Client: The target is a bacterial SMI1/KNR4 family protein.

Target sequence: MDILTRYLEAYESVIRGPVDAEVADAILTRHGVSNGSYRSWLLASGGGPIGPDWYDGVEELQQSQEKFKEEKWNVAGFVIGWDGAGNPIVLSNGGKILIEDHNFGGIHELAESFDELLAANIR

Starting minibinder: MTDEEVRALIAALDEAGIEKPEPAWKAYREAAGIPEDALSDPEVYELRRSFLVRFYEELAERRRARRR

A model of the two together, with the target as the first chain:
């Protein structure tokens, strides 16, 4: 069973629910995002929790990019969520999932890929 | 907090319709006596992470049970 299907079986009752591909792709194309694993999750979930963090749905993504730019973080990429301490969680161009920590500094890898992010947070 | 206290808190949060991490963590902090500016402490940061993992697992289970 693939990772996305396992995630949905575990968390379908708490995610926002599926969204139209046209709506999601308008945002993803605007920001140059072509990551297939992330796109599949966004379409199926509409946003929701992965591990301890809430990841943006289509209603939140544009605002998160604006906030990310305004706050002038060092990490580069597309913001997909926030860790609740105000740290951005970012999908990098290379496909790694990164976080920048403003308390201790530095850019850290949460996962090598979006599929790995899901896999690390599913029982 | 004890395991039973945390479970009861999550049940109350679910009944109140809370699903975002900020209000859930606020409720935990207040119950545990943790100041709001404590997330710069690595132990508190990890506690928040541990609580929220559990929160979403239990929230999902509770909602599945209601759909049956």
């Amino acid at each position: 069973m693939d990772i996305l299907t396992r995630y949905l079986e575990a968390y379908e009752s708490v995610i926002r629910g599926p969204v139209d591909a046209e709506v999601a792709d308008a945002i993803l194309t605007r920001h140059g995002v072509s990551n297939g694993s992330y796109r599949s999750w966004l379409l199926a979930s509409g946003g929701g929790p992965i591990g301890p963090d809430w990841y943006d749905g289509v209603e939140e993504l544009q605002q998160s990019q604006e906030k990310f730019k305004e706050e002038k973080w060092n990490v580069a990429g597309f913001v997909i969520g926030w860790d609740g301490a105000g740290n951005p969680i970012v999908l990098s161009n290379g496909g790694k999932i990164l976080i920048e920590d403003h308390n201790f500094g530095g850019i850290h890898e949460l996962a090598e890929s979006f599929d790995e992010l899901l896999a690390a947070n599913i029982r | 907090m004890t395991d039973e206290e945390v479970r009861a808190l999550i049940a109350a949060l679910d009944e109140a319709g809370i699903e975002k991490p900020e209000p859930a963590w606020k409720a935990y902090r207040e119950a545990a006596g943790i100041p709001e500016d404590a997330l710069s402490d690595p132990e508190v940061y990890e506690l928040r992470r541990s609580f929220l993992v559990r929160f979403y697992e239990e929230l999902a289970e509770r909602r599945r049970a209601r759909r049956r």

Consultant: All the structures and binding effects I describe are model predictions, not laboratory measurements.

Client: What does Tyr56Asp do to the binder in the first round?

Consultant: It ranks far worse. Tyr56, in the binder's third helix, lies against the target's Pro49 and Trp54, and with aspartate the complex can no longer be modelled reliably. A small, charged side chain is probably a poor replacement for a ring on that nonpolar surface.

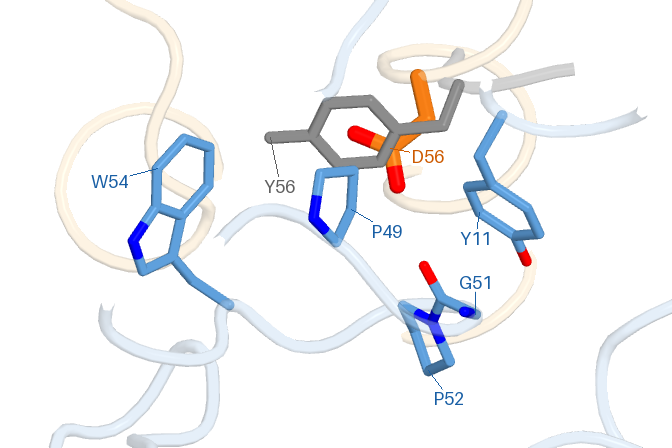
Tyr56Asp near the target's Pro49 and Trp54, with the old side chain gray, the new one orange and target residues blue. Each close-up shows one of several predicted models, with close polar atoms joined by dashes; some don't hold up in repeat predictions, and the text doesn't count them.

Client: And Arg48Gln, in the same helix?

Consultant: Predicted affinity is higher, so this becomes the parent sequence. Arginine simply rests against the target's Gly84, whereas glutamine keeps that contact and also hydrogen-bonds to the Gly84 backbone, which may explain the gain. The binder's Pro21 now reaches Gly84 too, and its Tyr56 meets the target's Pro52, although its Arg63 loses a hydrogen bond to the target's Ser13.

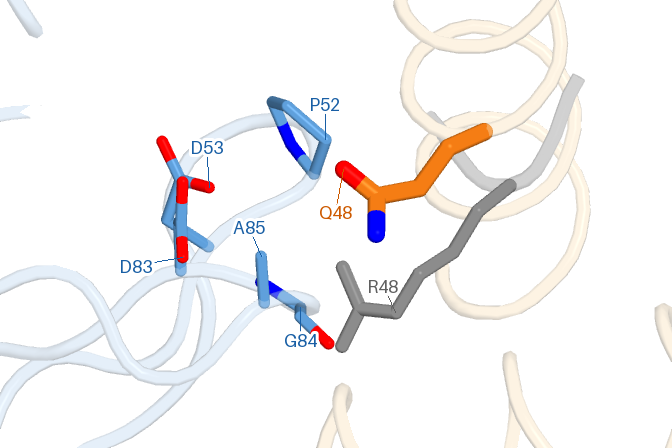
Arg48Gln beside the target's Asp83, Gly84 and Ala85.

Client: How does Glu22Asp + Leu52Phe + Leu59Gln fare?

Consultant: It ranks far below the parent sequence. The shorter Asp22, in the second helix, lets go of the target's Gly84, and the binder's Pro21 loses both Gly84 and the target's Trp54. Phe52 spans the target's Pro52 and Gly84, and Gln59 sits more firmly on the target's Val14, apparently without compensating. No single substitution can be blamed.

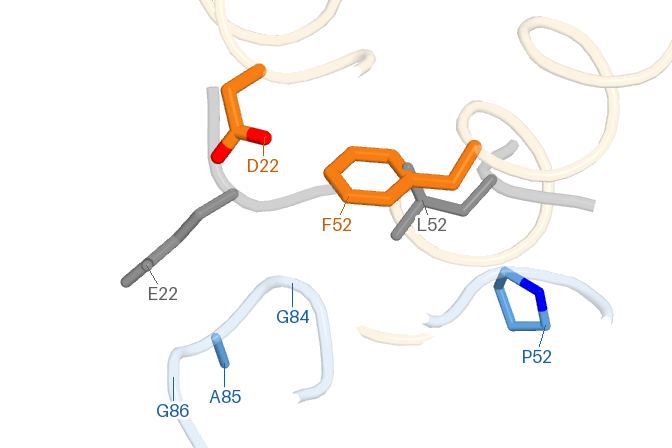
Leu52Phe and Glu22Asp around the target's Pro52 and Gly84.

Client: What about Glu22Arg alone?

Consultant: The ranking is essentially unchanged, and the parent sequence stays. Arginine gives up glutamate's contact with the target's Gly84 and lies near the target's Lys67, another positive charge. That looks unfavorable, so the contacts don't explain why it is tolerated.

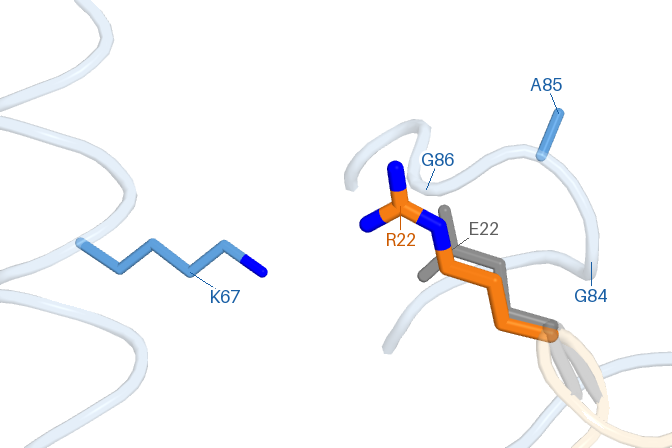
Glu22Arg with the target's Lys67 and Gly84.

Client: Next is Tyr45Phe + Leu52Met + Arg67Glu.

Consultant: Predicted affinity is much lower. Without its hydroxyl, residue 45 no longer holds against the target's Phe104. Near the binder's tail, Glu67 loses arginine's faint contact with the target's Glu12 and Ser13. Met52 still meets the target's Pro52, but the binder's Pro21 comes away from the target's Trp54 and Gly84. Any of the substitutions could contribute.

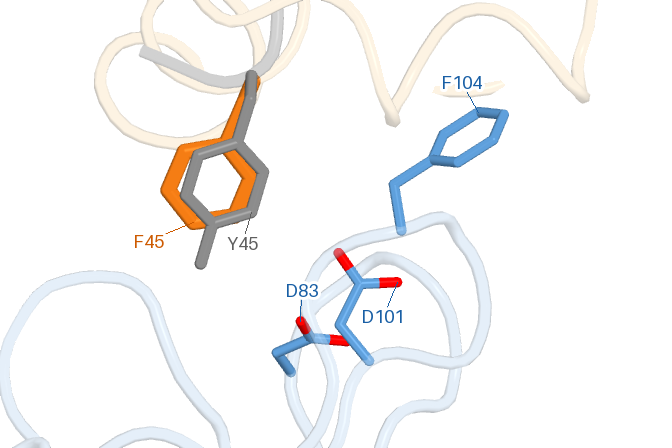
Tyr45Phe near the target's Asp83, Asp101 and Phe104.

Client: What happens with Arg63Gln?

Consultant: That ranks much worse. Arg63, late in the third helix, lies along the target's Ser13, which glutamine only grazes. The binder also loses the backbone hydrogen bond from its Ala60 to Ser13, and its Leu39 leaves the target's Ala85. Arginine's length may help seat this end of the helix.

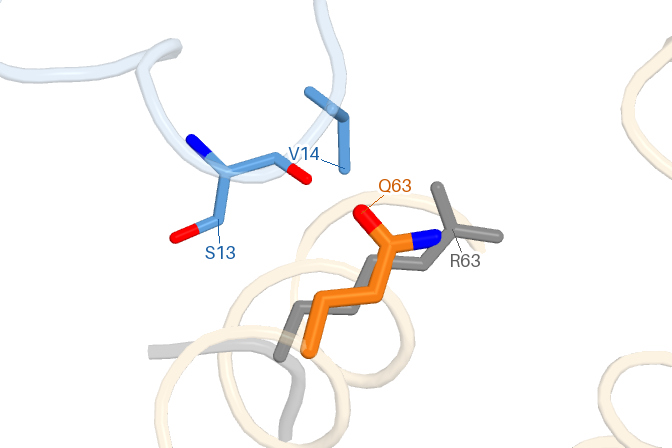
Arg63Gln beside the target's Ser13 and Val14.

Client: And Leu52Met by itself?

Consultant: On its own it lowers predicted affinity sharply. Methionine touches the target's Pro52 as leucine does, but the binder's Tyr56 loses that proline, and its Pro21 loses the target's Trp54 and Gly84. I infer that leucine's branched shape positions the neighbors in a way a flexible chain cannot.

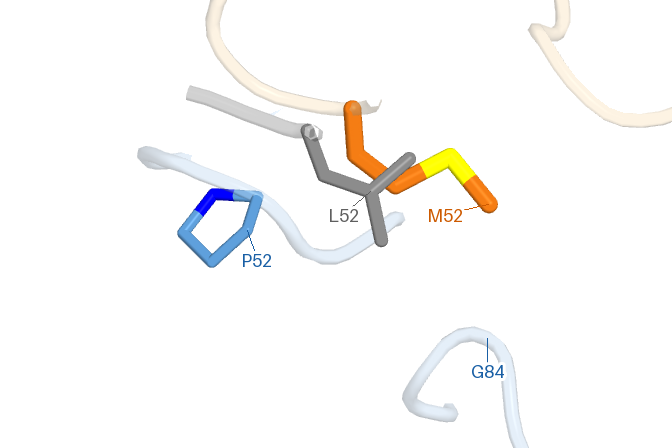
Leu52Met with the target's Pro52 and Gly84.

Client: How about Glu22Met?

Consultant: It falls far down the ranking. Glutamate rests against the target's Gly84, while the methionine variant has no dependable docked structure. Since arginine is tolerated without that contact, this position may simply prefer a polar side chain.

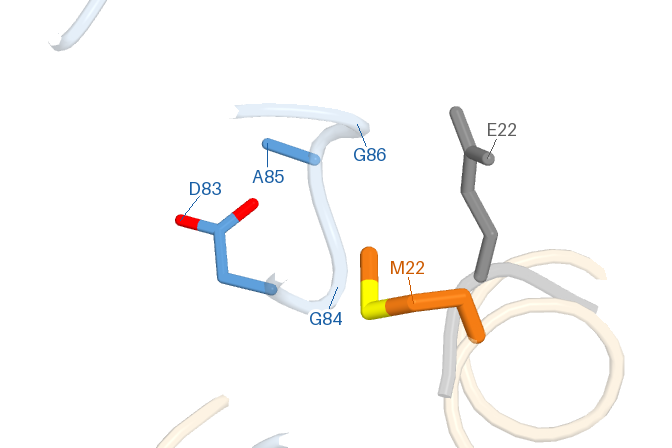
Glu22Met, overlaid on the earlier design's pose, near the target's Asp83 to Gly86.

Client: What does Leu52Glu give?

Consultant: Much lower predicted affinity. Glutamate still reaches the target's Pro52, but brings a negative charge close to the target's Asp53. The binder's Pro21 again loses the target's Trp54 and Gly84, despite new contacts elsewhere. Repulsion may add to the cost of losing leucine's shape.

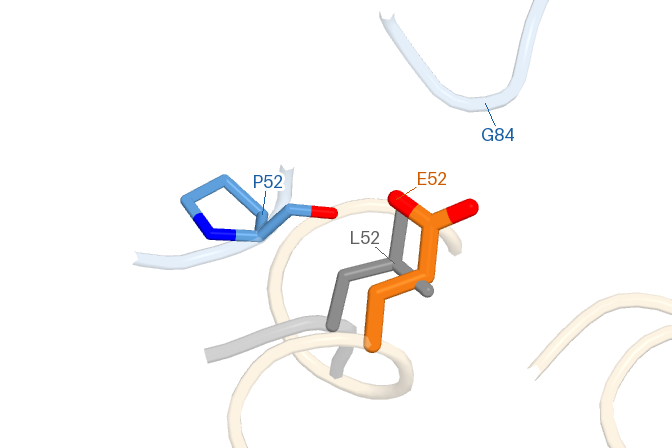
Leu52Glu beside the target's Pro52 and Gly84.

Client: Now Leu39Gly + Gln48Glu + Leu59Phe.

Consultant: This ranks better and is the new parent sequence. Phe59 settles onto the target's Val14, which leucine only brushes. In the binder's loop, Gly39 gives up leucine's contacts with the target's Ala85 and Asn103, bar a faint touch on the latter, while neighboring Ser40 gains a hydrogen bond to the Asn103 backbone. Glu48 keeps the bond to the target's Gly84, though it sits near the like-charged Asp83. Better nonpolar contact and a more flexible loop could both help, but their effects aren't separated.

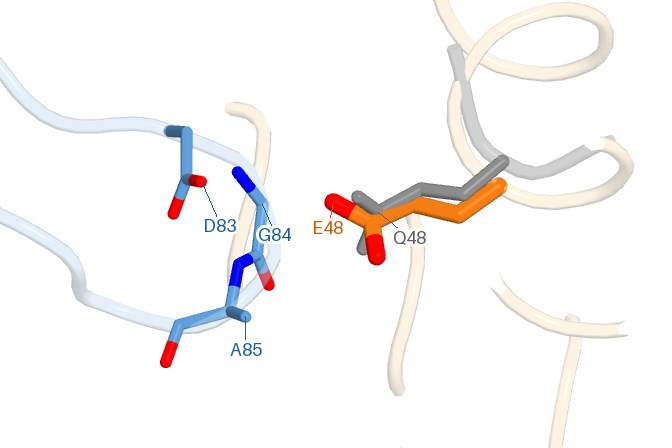
Gln48Glu with the target's Asp83, Gly84 and Ala85.

Client: Where does Lys20Asn + Ser40Lys + Asp41Tyr land?

Consultant: It ranks far worse, with no trustworthy placement on the target. In the parent sequence, Lys20 lies on the target's Trp54 and forms a salt bridge with its Glu60, which neutral asparagine cannot do. Ser40 supplies the bond to the target's Asn103, and Asp41 just skims the target's Phe104. The damage could come from either binder loop.

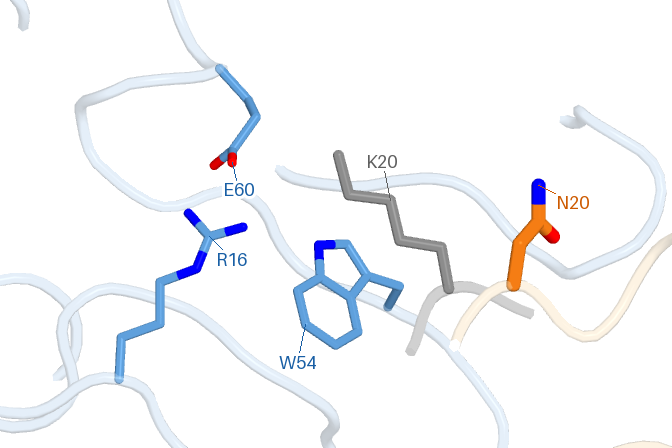
Lys20Asn near the target's Arg16, Trp54 and Glu60.

Client: And Glu19Gln + Lys20Arg + Pro21Lys?

Consultant: Predicted affinity drops steeply, and the binding mode becomes uncertain. All the original residues touch the target's Trp54. Glu19 also pairs with the target's Arg16, Lys20 with its Glu60, and Pro21 lies against its Asp83 and Gly84. Removing an acid, adding positive charge near Arg16 and replacing a rigid proline could each unsettle this patch.

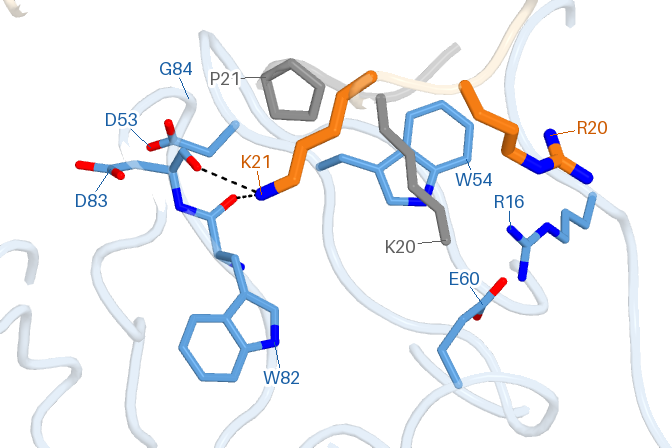
Pro21Lys and Lys20Arg among the target's Arg16, Trp54, Glu60 and Asp83.

Client: What about Glu22Gln + Glu46Val + Glu48Arg?

Consultant: Predicted affinity rises, and these substitutions are carried forward. Gln22 keeps contact with the target's Gly84 and extends to its Gly86. Arg48 trades the hydrogen bond to Gly84 for a salt bridge with the target's Asp83, turning repulsion into attraction. Residue 46 has no lasting target contact either way. Shedding negative charge near Asp83 plausibly helps, but arginine ranks below glutamine at 48 in the starting design, so its value may depend on context.

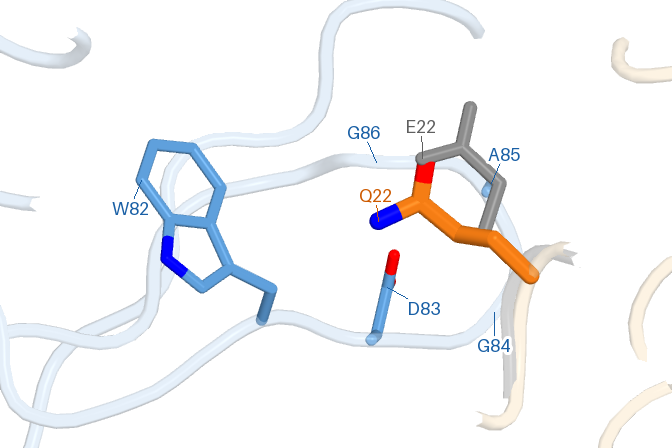
Glu22Gln beside the target's Trp82 to Gly86.

Client: How does Gln22Arg + Gly39Thr + Ser50Glu compare?

Consultant: It ranks worse than the parent sequence. Arg22 keeps the target's Gly86 but loses Gly84 and approaches the target's positive Lys67. Thr39, like glycine, only skims the target's Asn103 and Phe104, yet the binder's Ser40 loses its bond to Asn103. Residue 50 stays clear of the target. Threonine may restrict the loop, though that isn't isolated.

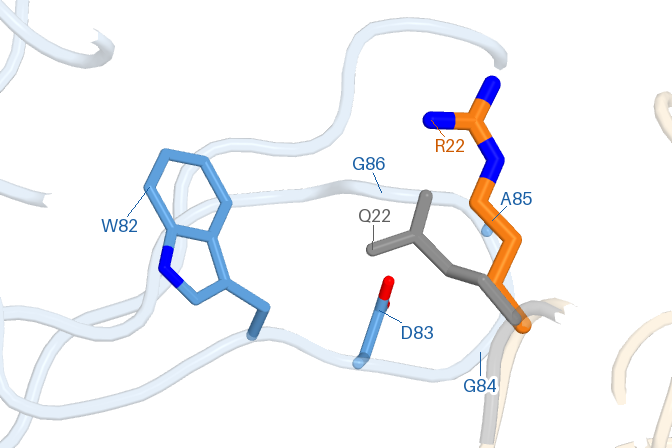
Gln22Arg near the target's Gly84 and Gly86.

Client: Then Pro42Thr + Leu52Glu + Ala60Gly?

Consultant: Predicted affinity is far lower, and no convincing complex emerges. In the parent sequence, Pro42 meets the target's Phe104, Leu52 its Pro52, and Ala60 bonds through the backbone to its Ser13. Leu52Glu is already costly alone, and glycine may also loosen the helix.

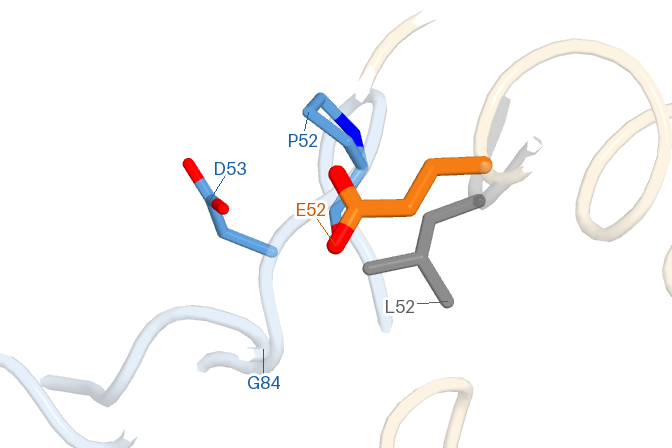
Leu52Glu, overlaid on the earlier design's pose, with the target's Pro52, Asp53 and Gly84.

Client: What comes of Pro21Ala + Phe59Tyr + Arg67Lys?

Consultant: A much worse ranking, with the binder's position unresolved. Alanine offers less surface than proline to the target's Trp54, Asp83 and Gly84. Tyrosine adds a hydroxyl where phenylalanine meets the target's nonpolar Val14, and lysine replaces an arginine resting on the target's Ser13. Each looks mild, and I can't tell which matters.

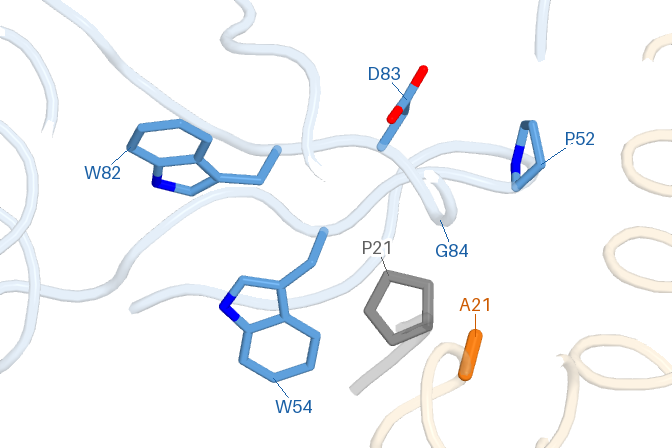
Pro21Ala, overlaid on the earlier design's pose, near the target's Trp54, Asp83 and Gly84.

Client: And Trp25Glu + Leu52Asp + Glu57Gln?

Consultant: This ranks far worse, and its docking is unreliable. Trp25 only grazes the target's Gly84, but may support the binder's own fold. Asp52 puts an acid where leucine covers the target's Pro52, and Gln57 lacks the charge for glutamate's salt bridge with the target's Arg123. The result fits the other losses at 52 without proving that position responsible.

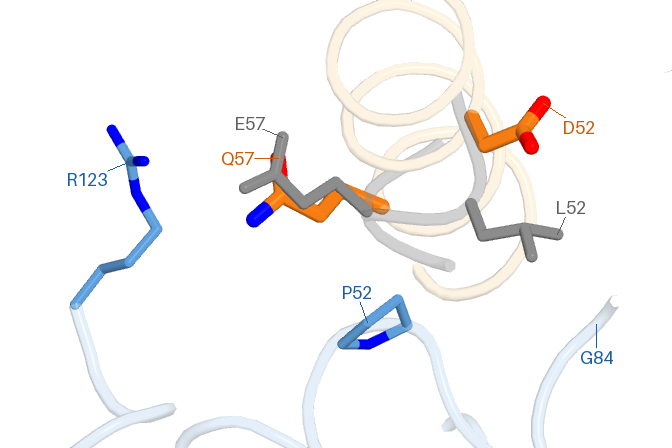
Leu52Asp and Glu57Gln, overlaid on the earlier design's pose, with the target's Pro52, Gly84 and Arg123.

Client: What does Arg49His do?

Consultant: Predicted affinity is lower. Arg49, in the third helix, forms a salt bridge with the target's Asp53, while histidine leans on the target's Pro52 instead. A shorter, mostly neutral side chain apparently cannot make up for the lost charge pair.

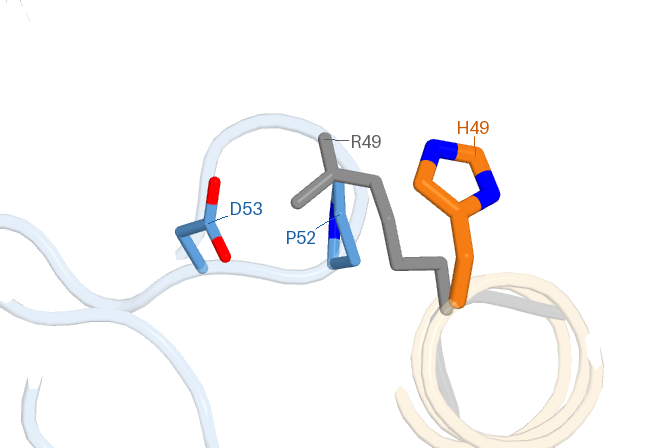
Arg49His beside the target's Pro52 and Asp53.

Client: Which design is best overall?

Consultant: The parent sequence reached with Glu22Gln + Glu46Val + Glu48Arg. It ranks far better than the start, and its interface is confidently predicted. With position 48 back to arginine, the net change is Glu22Gln + Leu39Gly + Glu46Val + Leu59Phe.

Final sequence: MTDEEVRALIAALDEAGIEKPQPAWKAYREAAGIPEDAGSDPEVYVLRRSFLVRFYEEFAERRRARRR

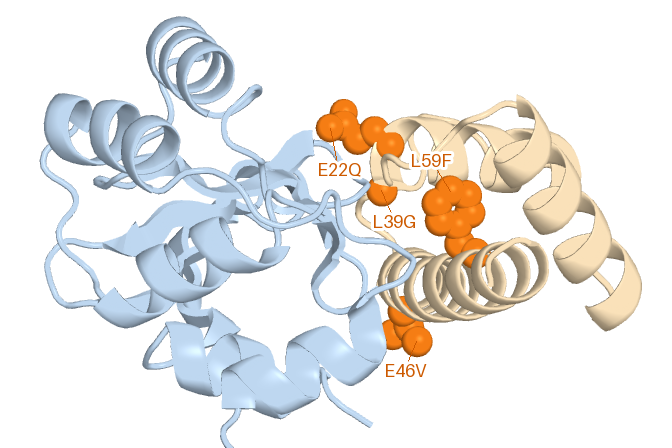
The final complex, with the target pale blue, the binder pale orange and side chains that differ from the start as orange spheres.

Client: So what does this target want from a binder?

Consultant: The predictions favor a nonpolar center, with the binder's Leu52 and Tyr56 covering the target's Pro52 and Pro49, and a long Arg63 along the target's Ser13. Around that center they favor matched charges, most clearly the binder's Arg49 with the target's Asp53.

Other preferences rest on combined substitutions and are less certain. The binder's Glu19, Lys20, Arg48 and Glu57 pair with the target's Arg16, Glu60, Asp83 and Arg123, respectively. The binder's Pro21 sits on the target's Trp54, Phe59 on its Val14, and Pro42 and Tyr45 on its Phe104. A polar Gln22 suits the target's glycine-rich loop, and Gly39 may let Ser40 reach the target's Asn103.

The predictions argue against acids at binder positions 52 and 56, methionine at 22 or 52, and trading Arg49 or Arg63 for shorter, neutral side chains.